Fitting a nanobody to an actinomycete sterol-binding protein

A leucine near the end of a helix marks this site on the target, a sterol-binding protein from Actinomycetes. Just beyond it, the chain turns through a short loop into a strand.

Target sequence: MTSTHEFFDDLARRGHDPLLGRVTADVRFDLVGSGETEHILVRIDHGDITVSAEDAPAQCVVSGDRALLDAIVDGGTSIMTALLRGELAVDGDPELLVLTQRLFPGRVAGSRSEQAARERRSP

Starting nanobody: QVQLVESGGGSVQAGGSLRLSCAASGNISSLLILGWFRQAPGKEREGVAALLNSGTFTYYADSVKGRFTVSLDNAKNTVYLQMNSLKPEDTALYYCAAYRRSSSDGSYKKNGFSYWGQGTQVTVSA

A model of the two together, with the target as the first chain:
């Protein structure tokens, strides 16, 4: 189980996010690797969140290597940074890029969160 | 079939300002993301700023945050880069680029930005 899978499993277990109470959207994440592409479909209906493995159309599709998606959910990089480097593909409704960033931990400077955790661990 | 034309480059002293423009023409409905890149002599090209084609979300590299502002005029299909508090290290050839909508089924493509302008030179003297 990857960081990406753990993240989406946690999201599905919460099942609802009041901060997304006015959101209706579907976003698909395509995890590309050496084998078949893995699909993670996130549907949000007025804050109610479901996650599935369906290969279904979505309003926004975000595609990238599995390791890159792991780095994004860990807060080590951002979706926009990866797009500028040519490491991600995005198709569909571009305003859902904002939504995808809000789904992830607010760790655009994830090294700072990791640095803070390291500093607390150092006696 | 998208064409991007930059303008507004030039020479300025450190601390000065310039505004770059990028006019887009052609099948612009195929675009998702518009961005500014730069390449200084002897360095790799780097992303500077980007926005969604709607203009509602922006991104900035850490080196330019607080000094540069990207914006979009939808009526003119023109992207701007307002560059304030310019430094000598901002000297570079600046490119406008566009990320096109994937055609059909949203399949993954690693090509990145597909359309590029010819670039406009910005020179900042100390």
């Amino acid at each position: 189980m990857t960081s990406t899978h753990e993240f989406f499993d946690d999201l599905a277990r919460r099942g609802h996010d009041p901060l997304l109470g006015r959101v209706t959207a579907d976003v698909r994440f395509d995890l590309v690797g050496s084998g078949e592409t893995e699909h993670i479909l996130v549907r949000i209906d007025h804050g109610d969140i479901t996650v599935s493995a369906e290969d279904a159309p979505a309003q926004c599709v975000v595609s990238g290597d599995r390791a890159l998606l792991d780095a994004i959910v860990d807060g080590g990089t951002s979706i926009m940074t990866a797009l500028l480097r040519g490491e991600l593909a995005v198709d569909g409704d571009p305003e859902l890029l904002v939504l995808t960033q809000r789904l992830f931990p607010g760790r655009v400077a994830g090294s700072r969160s990791e640095q803070a955790a390291r500093e607390r661990r150092s006696p | 079939q998208v064409q991007l034309v930059e303008s507004g480059g030039g020479s300025v002293q450190a601390g000065g300002s310039l505004r770059l423009s990028c006019a887009a023409s052609g099948n612009i409905s195929s675009l998702l993301i518009l961005g500014w890149f730069r390449q200084a002599p002897g360095k790799e090209r780097e992303g500077v700023a980007a926005l969604l084609n709607s203009g509602t979300f922006t991104y900035y590299a850490d080196s330019v945050k607080g000094r540069f502002t990207v914006s979009l005029d939808n009526a003119k299909n023109t992207v701007y880069l307002q560059m304030n508090s310019l430094k000598p290290e901002d000297t570079a050839l600046y490119y406008c680029a566009a990320y096109r909508r994937s055609s059909s089924d949203g399949s993954y493509k690693k090509n990145g930005f597909s359309y590029w302008g010819q670039g406009t030179q910005v020179t900042v003297s100390a």

Every structure and every effect on binding described here is computed, not measured. Numbering is sequential along each chain, not by an antibody scheme. Mutations are always in the nanobody, and target residues are labelled as such. Each round is compared with the baseline, the best design so far.

Q: Round 1 makes A50I in CDR2 and S102Y in CDR3. What happens?

A: The pair is predicted to improve binding and becomes the baseline. A50 only grazes target M80 and L84, whereas the larger isoleucine rests against target L83 and L84. Y102 loses the serine's backbone hydrogen bond to target D91, so added hydrophobic contact at 50 is the likelier benefit.

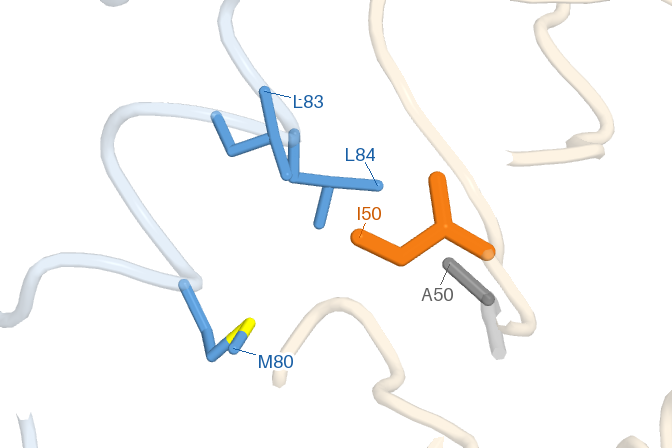
A50I beside target M80, L83 and L84, with the old side chain gray, the new one orange and target residues blue. These views use one predicted model apiece and draw its polar contacts as dashes; the text follows the consensus of the predictions, so the two can differ.

Q: Round 2 tries Y102V and F113Y, both in CDR3. How does it compare?

A: It comes out ahead in the prediction, and both are kept. F113 only brushes target L83, but tyrosine, with its added hydroxyl, hydrogen bonds to that residue's backbone and meets target G86. V102, like Y102, makes only light contact, so the new bond is a plausible explanation.

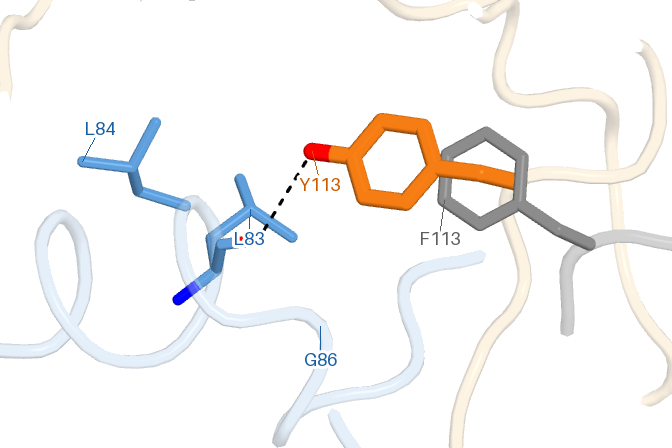
F113Y with target L83, L84 and G86.

Q: Round 3 combines T58S in CDR2 with Y99E, Y108N and K110P in CDR3. What follows?

A: The set is computed to be unfavorable and is dropped. Y99 had hydrogen bonded to the backbone of target L88 and V90, and Y108 had covered target V32, S63, G64 and A89. None of the replacements holds a lasting contact. Positions 58 and 110 had little to lose, which points toward the missing tyrosines.

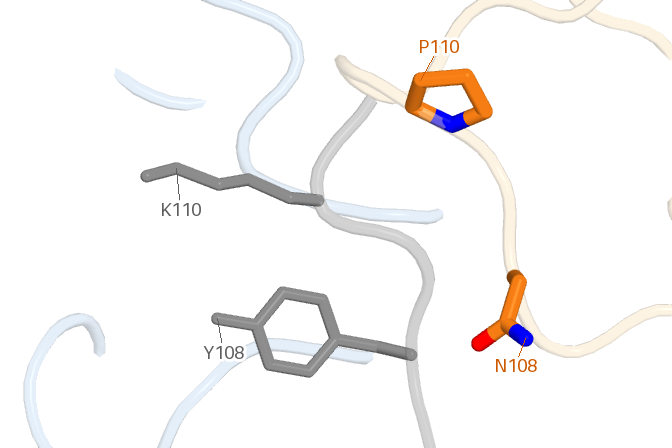
Y108N and K110P, with the old binder laid onto the new pose and no target residue close enough to draw.

Q: What do T56S and F57S in CDR2, with S104L and G112Q in CDR3, do in round 4?

A: They are predicted to be beneficial and form the new baseline. S57 trades phenylalanine's contacts with target M80, V98 and S113 for hydrogen bonds to target E95, which position 56 still bonds, now through backbone. L104 reaches target V61 and D91, and Q112 meets target A89, where serine and glycine offered little or nothing. Any of these could contribute.

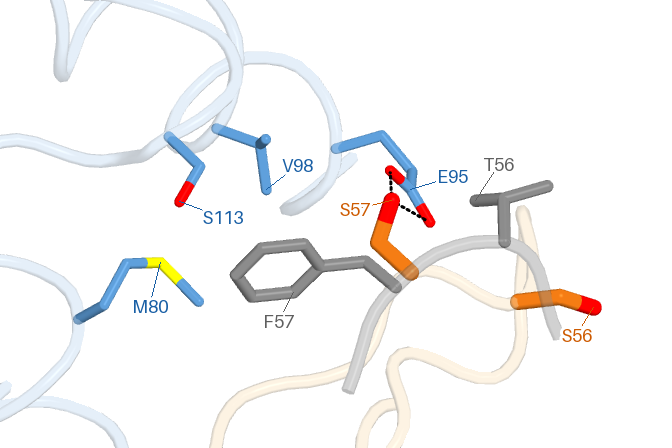
F57S and T56S near target M80, E95 and V98.

Q: Round 5 introduces I33V in CDR1, along with S56R, Y99V and Y108A. How does it fare?

A: It comes out behind in the prediction, and the baseline stays. V33 loses a faint contact with target L83, and R56 loses the bond to target E95. V99 lets go of target A89 and V90, while A108 retains only target G64. As in round 3, small side chains seem unable to cover what the tyrosines do.

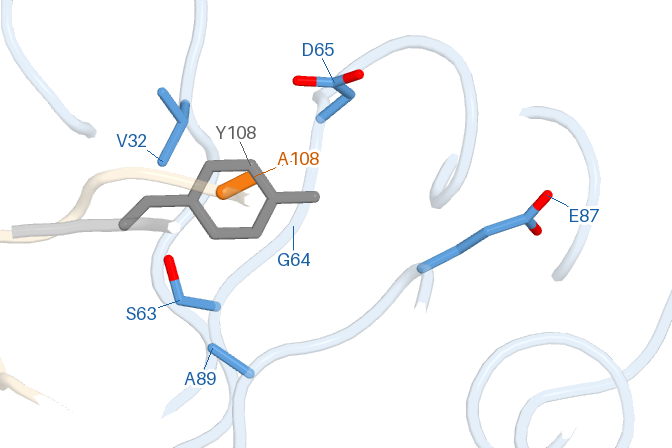
Y108A with target V32, S63, G64 and A89.

Q: Round 6 pairs I33V and I50A with R101T and K109T in CDR3. What is the result?

A: Binding is predicted to improve, and all four carry forward. The pose shifts: V33 and A50 both lie against target L84, and T101 meets target V90 and P94, where arginine had no stable partner. Position 109 stays out of contact. Smaller side chains may let the surfaces settle differently, so isoleucine at 50 is no fixed requirement.

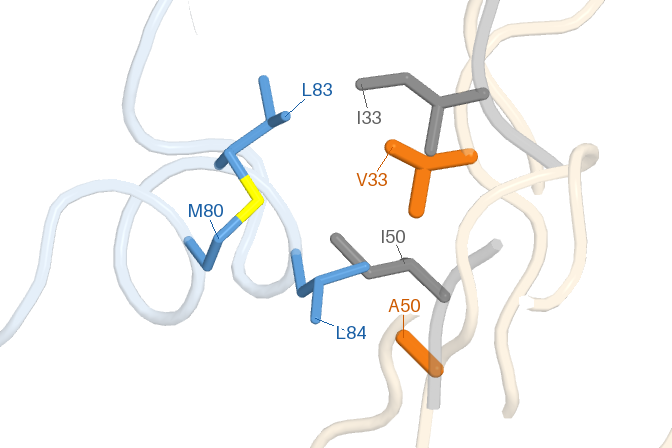
I50A and I33V beside target M80, L83 and L84.

Q: Round 7 restores starting residues through V33I, S57F, Q112G and Y113F. What is the effect?

A: The set is predicted to impair binding severely and is discarded. No reliable pose emerges, so only the old contacts offer clues. Q112 had a backbone hydrogen bond with target G86 and touched target L88 and A89, while Y113 bonded to the backbone of target L84. Disturbing this grip on the loop may be costly.

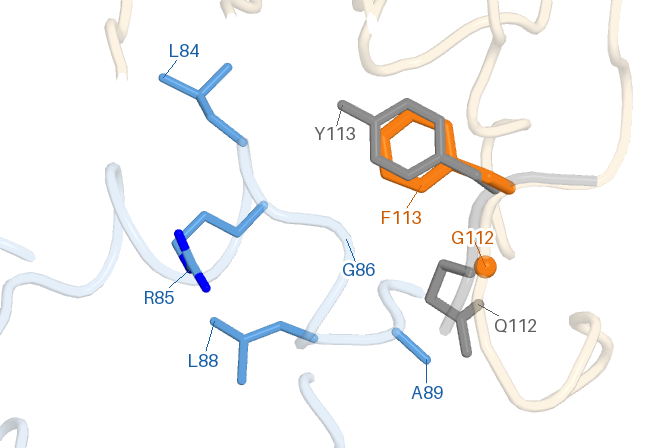
Y113F and Q112G laid onto the earlier pose, with target L84, R85, G86, L88 and A89.

Q: Where do L52D, S57D, Y59H and V102H leave the design in round 8?

A: They leave it far behind in the prediction, and none is kept. The pose is again too uncertain to read. In the baseline, L52 and Y59 contact target L84, Y59 hydrogen bonds to target R85, and V102 pairs backbones with target V90. Burying aspartates beside a hydrophobic helix face could be expensive, though no mutation is tested alone.

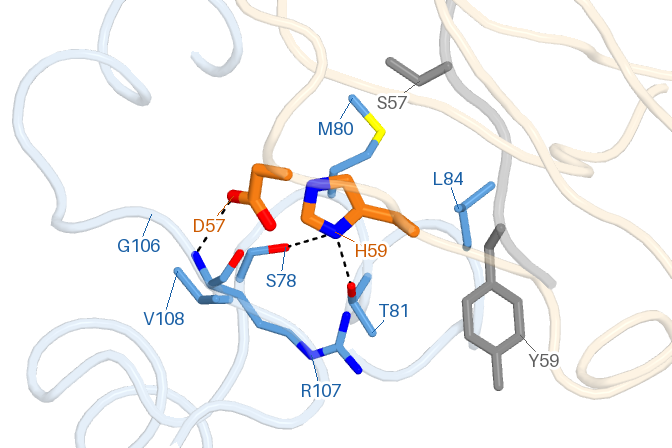
Y59H and S57D near target M80, T81 and L84.

Q: Round 9 makes L104T and Y113L. What changes?

A: The pair is computed to be strongly unfavorable and is set aside. T104 loses the backbone hydrogen bond to target D91, and L113, with neither ring nor hydroxyl, leaves target L84, R85 and G86. The pose shifts, taking A50, L52 and Y59 off target L84. Either position may help hold the nanobody in register.

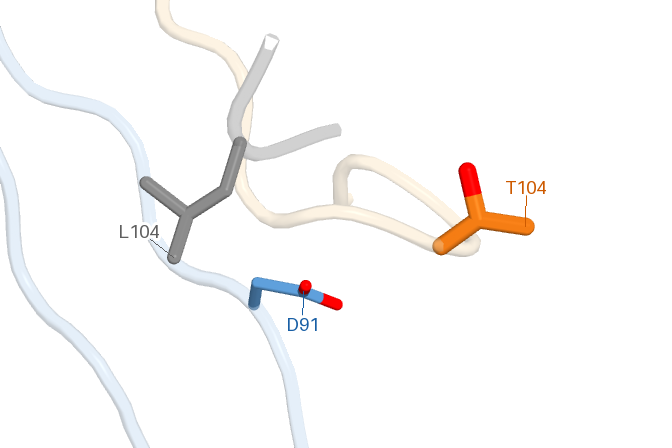
L104T near target D91, with the old binder laid onto the new pose.

Q: Round 10 tries S57F with S103K. How does it turn out?

A: The prediction puts it ahead, making it the baseline. S57 only skims target M80 and L84 in this pose, whereas phenylalanine lies against target M80 and Q101. Position 103 stays marginal beside target D91, and L104 gains target S63. The ring plausibly helps here, although rounds 4 and 7 suggest that its value depends on the rest of the design.

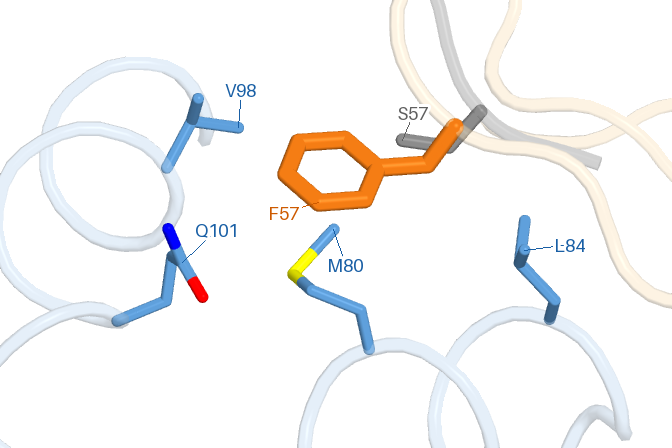
S57F with target M80, L84, V98 and Q101.

Q: Round 11 changes CDR3 with T101M, V102I, L104Q and K110R. What is the verdict?

A: The combination is predicted to be deleterious and is not adopted. M101 and I102 preserve the contacts with target V90, and R110 keeps lysine's salt bridge to target D65. Q104 touches target S63 and A89 but gives up target V61 and D91, making it the clearest suspect.

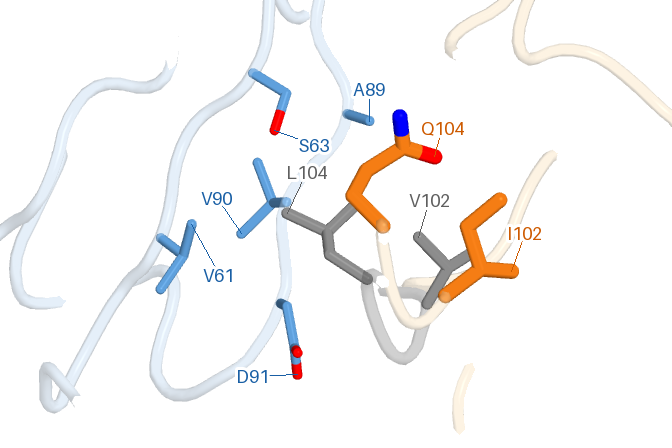
L104Q and V102I with target V61, S63, A89, V90 and D91.

Q: What comes of T101R and K110S in round 12?

A: Predicted binding is impaired, so the baseline stands. R101 gains a hydrogen bond to the backbone of target G92 but leaves target V90. Short, neutral S110 cannot form the salt bridge with target D65. These losses apparently outweigh the new bonds, including those from S54 and S56 to target E95.

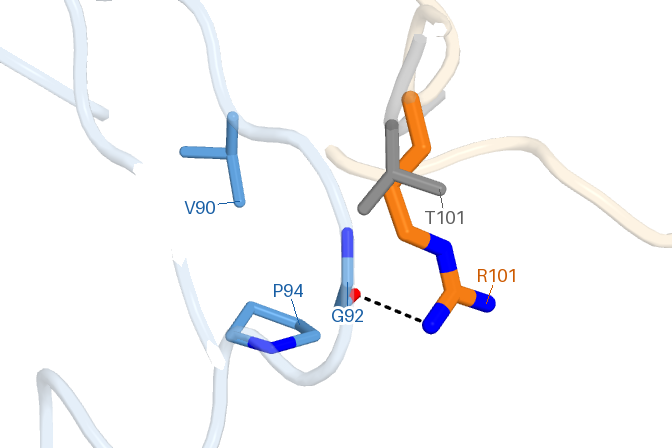
T101R with target V90, G92 and P94.

Q: Round 13 applies T101K and Y113A. How does the design respond?

A: It falls far behind in the prediction and is dropped. The nanobody adopts a different pose, with K101 keeping target P94 but losing target V90. A113 has none of tyrosine's contacts with target L84, R85 and G86. This echoes rounds 7 and 9, though each also changes other positions.

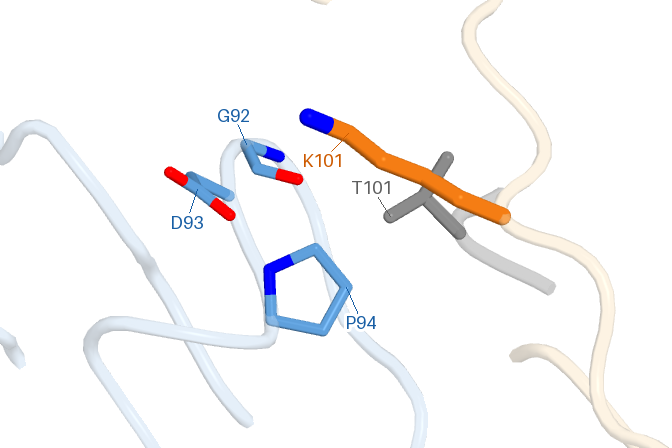
T101K near target G92, D93 and P94, with the old binder laid onto the new pose.

Q: Round 14 tests L104E and Y108M. What happens?

A: The pair is predicted to be highly deleterious, and neither stays. E104 loses leucine's hold on target V61, S63 and D91, perhaps repelled by the aspartate. M108 keeps target S63 and A89 but loses target V32, G64 and the hydrogen bond to the backbone of target E87.

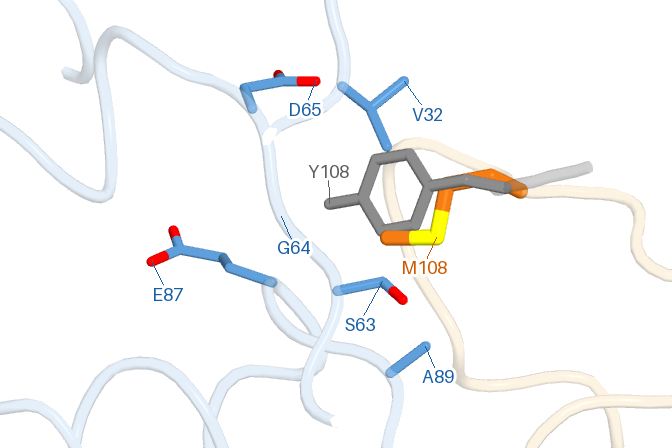
Y108M with target V32, S63, G64, E87 and A89.

Q: Round 15 makes V33I and L104Y. How does it compare?

A: It is computed to be markedly unfavorable, leaving the baseline unchanged. I33 adds target L83 to its contact with target L84, but Y104 only grazes target D91 and loses target V61 and S63. Y99 also loses its bond to the backbone of target L83. The ring may fit poorly, or the larger residue at 33 may displace its neighbors.

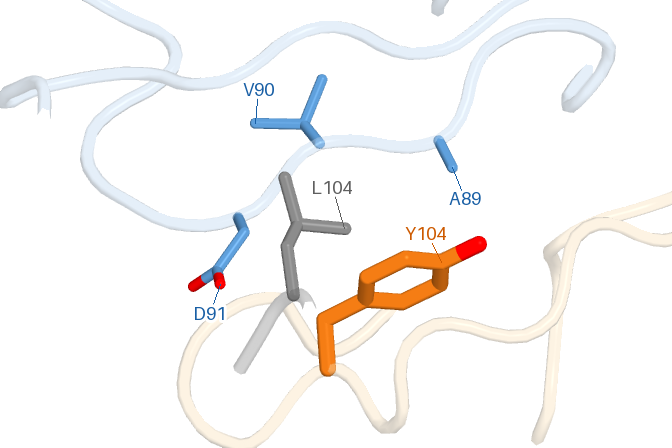
L104Y near target A89, V90 and D91, with the old binder laid onto the new pose.

The best design overall is that of round 10, which has a confidently modelled interface and is predicted to bind far better than the start. It carries I33V, T56S, R101T, S102V, S103K, S104L, K109T, G112Q and F113Y.

Final nanobody: QVQLVESGGGSVQAGGSLRLSCAASGNISSLLVLGWFRQAPGKEREGVAALLNSGSFTYYADSVKGRFTVSLDNAKNTVYLQMNSLKPEDTALYYCAAYRTVKLDGSYTKNQYSYWGQGTQVTVSA

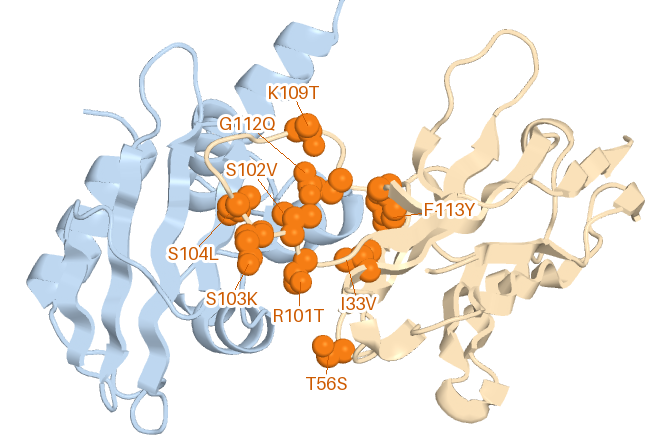
The final complex, with the target pale blue, the binder pale orange and side chains that differ from the start as orange spheres.

What this target wants must be inferred from mutations made in groups. On the helix, the predictions favor hydrophobic cover: small V33 and A50 against target L84, with aromatic F57 and Y59 over target M80 and T81. Around the helix end and loop, they favor Y99, Y108 and Y113, which combine broad rings with hydrogen bonds to target backbone, alongside Q112. Along the strands, they favor compact T101 and V102 at target V90, leucine at 104 across target V61, S63 and D91, and a positive charge at 110 for target D65.

The predictions argue against replacing those CDR3 tyrosines, putting acids beside the hydrophobic helix face, using long side chains at 101, or swapping L104 for a polar, acidic or aromatic residue. Extra hydrogen bonds to target E95 do not appear to make up for losses at these positions.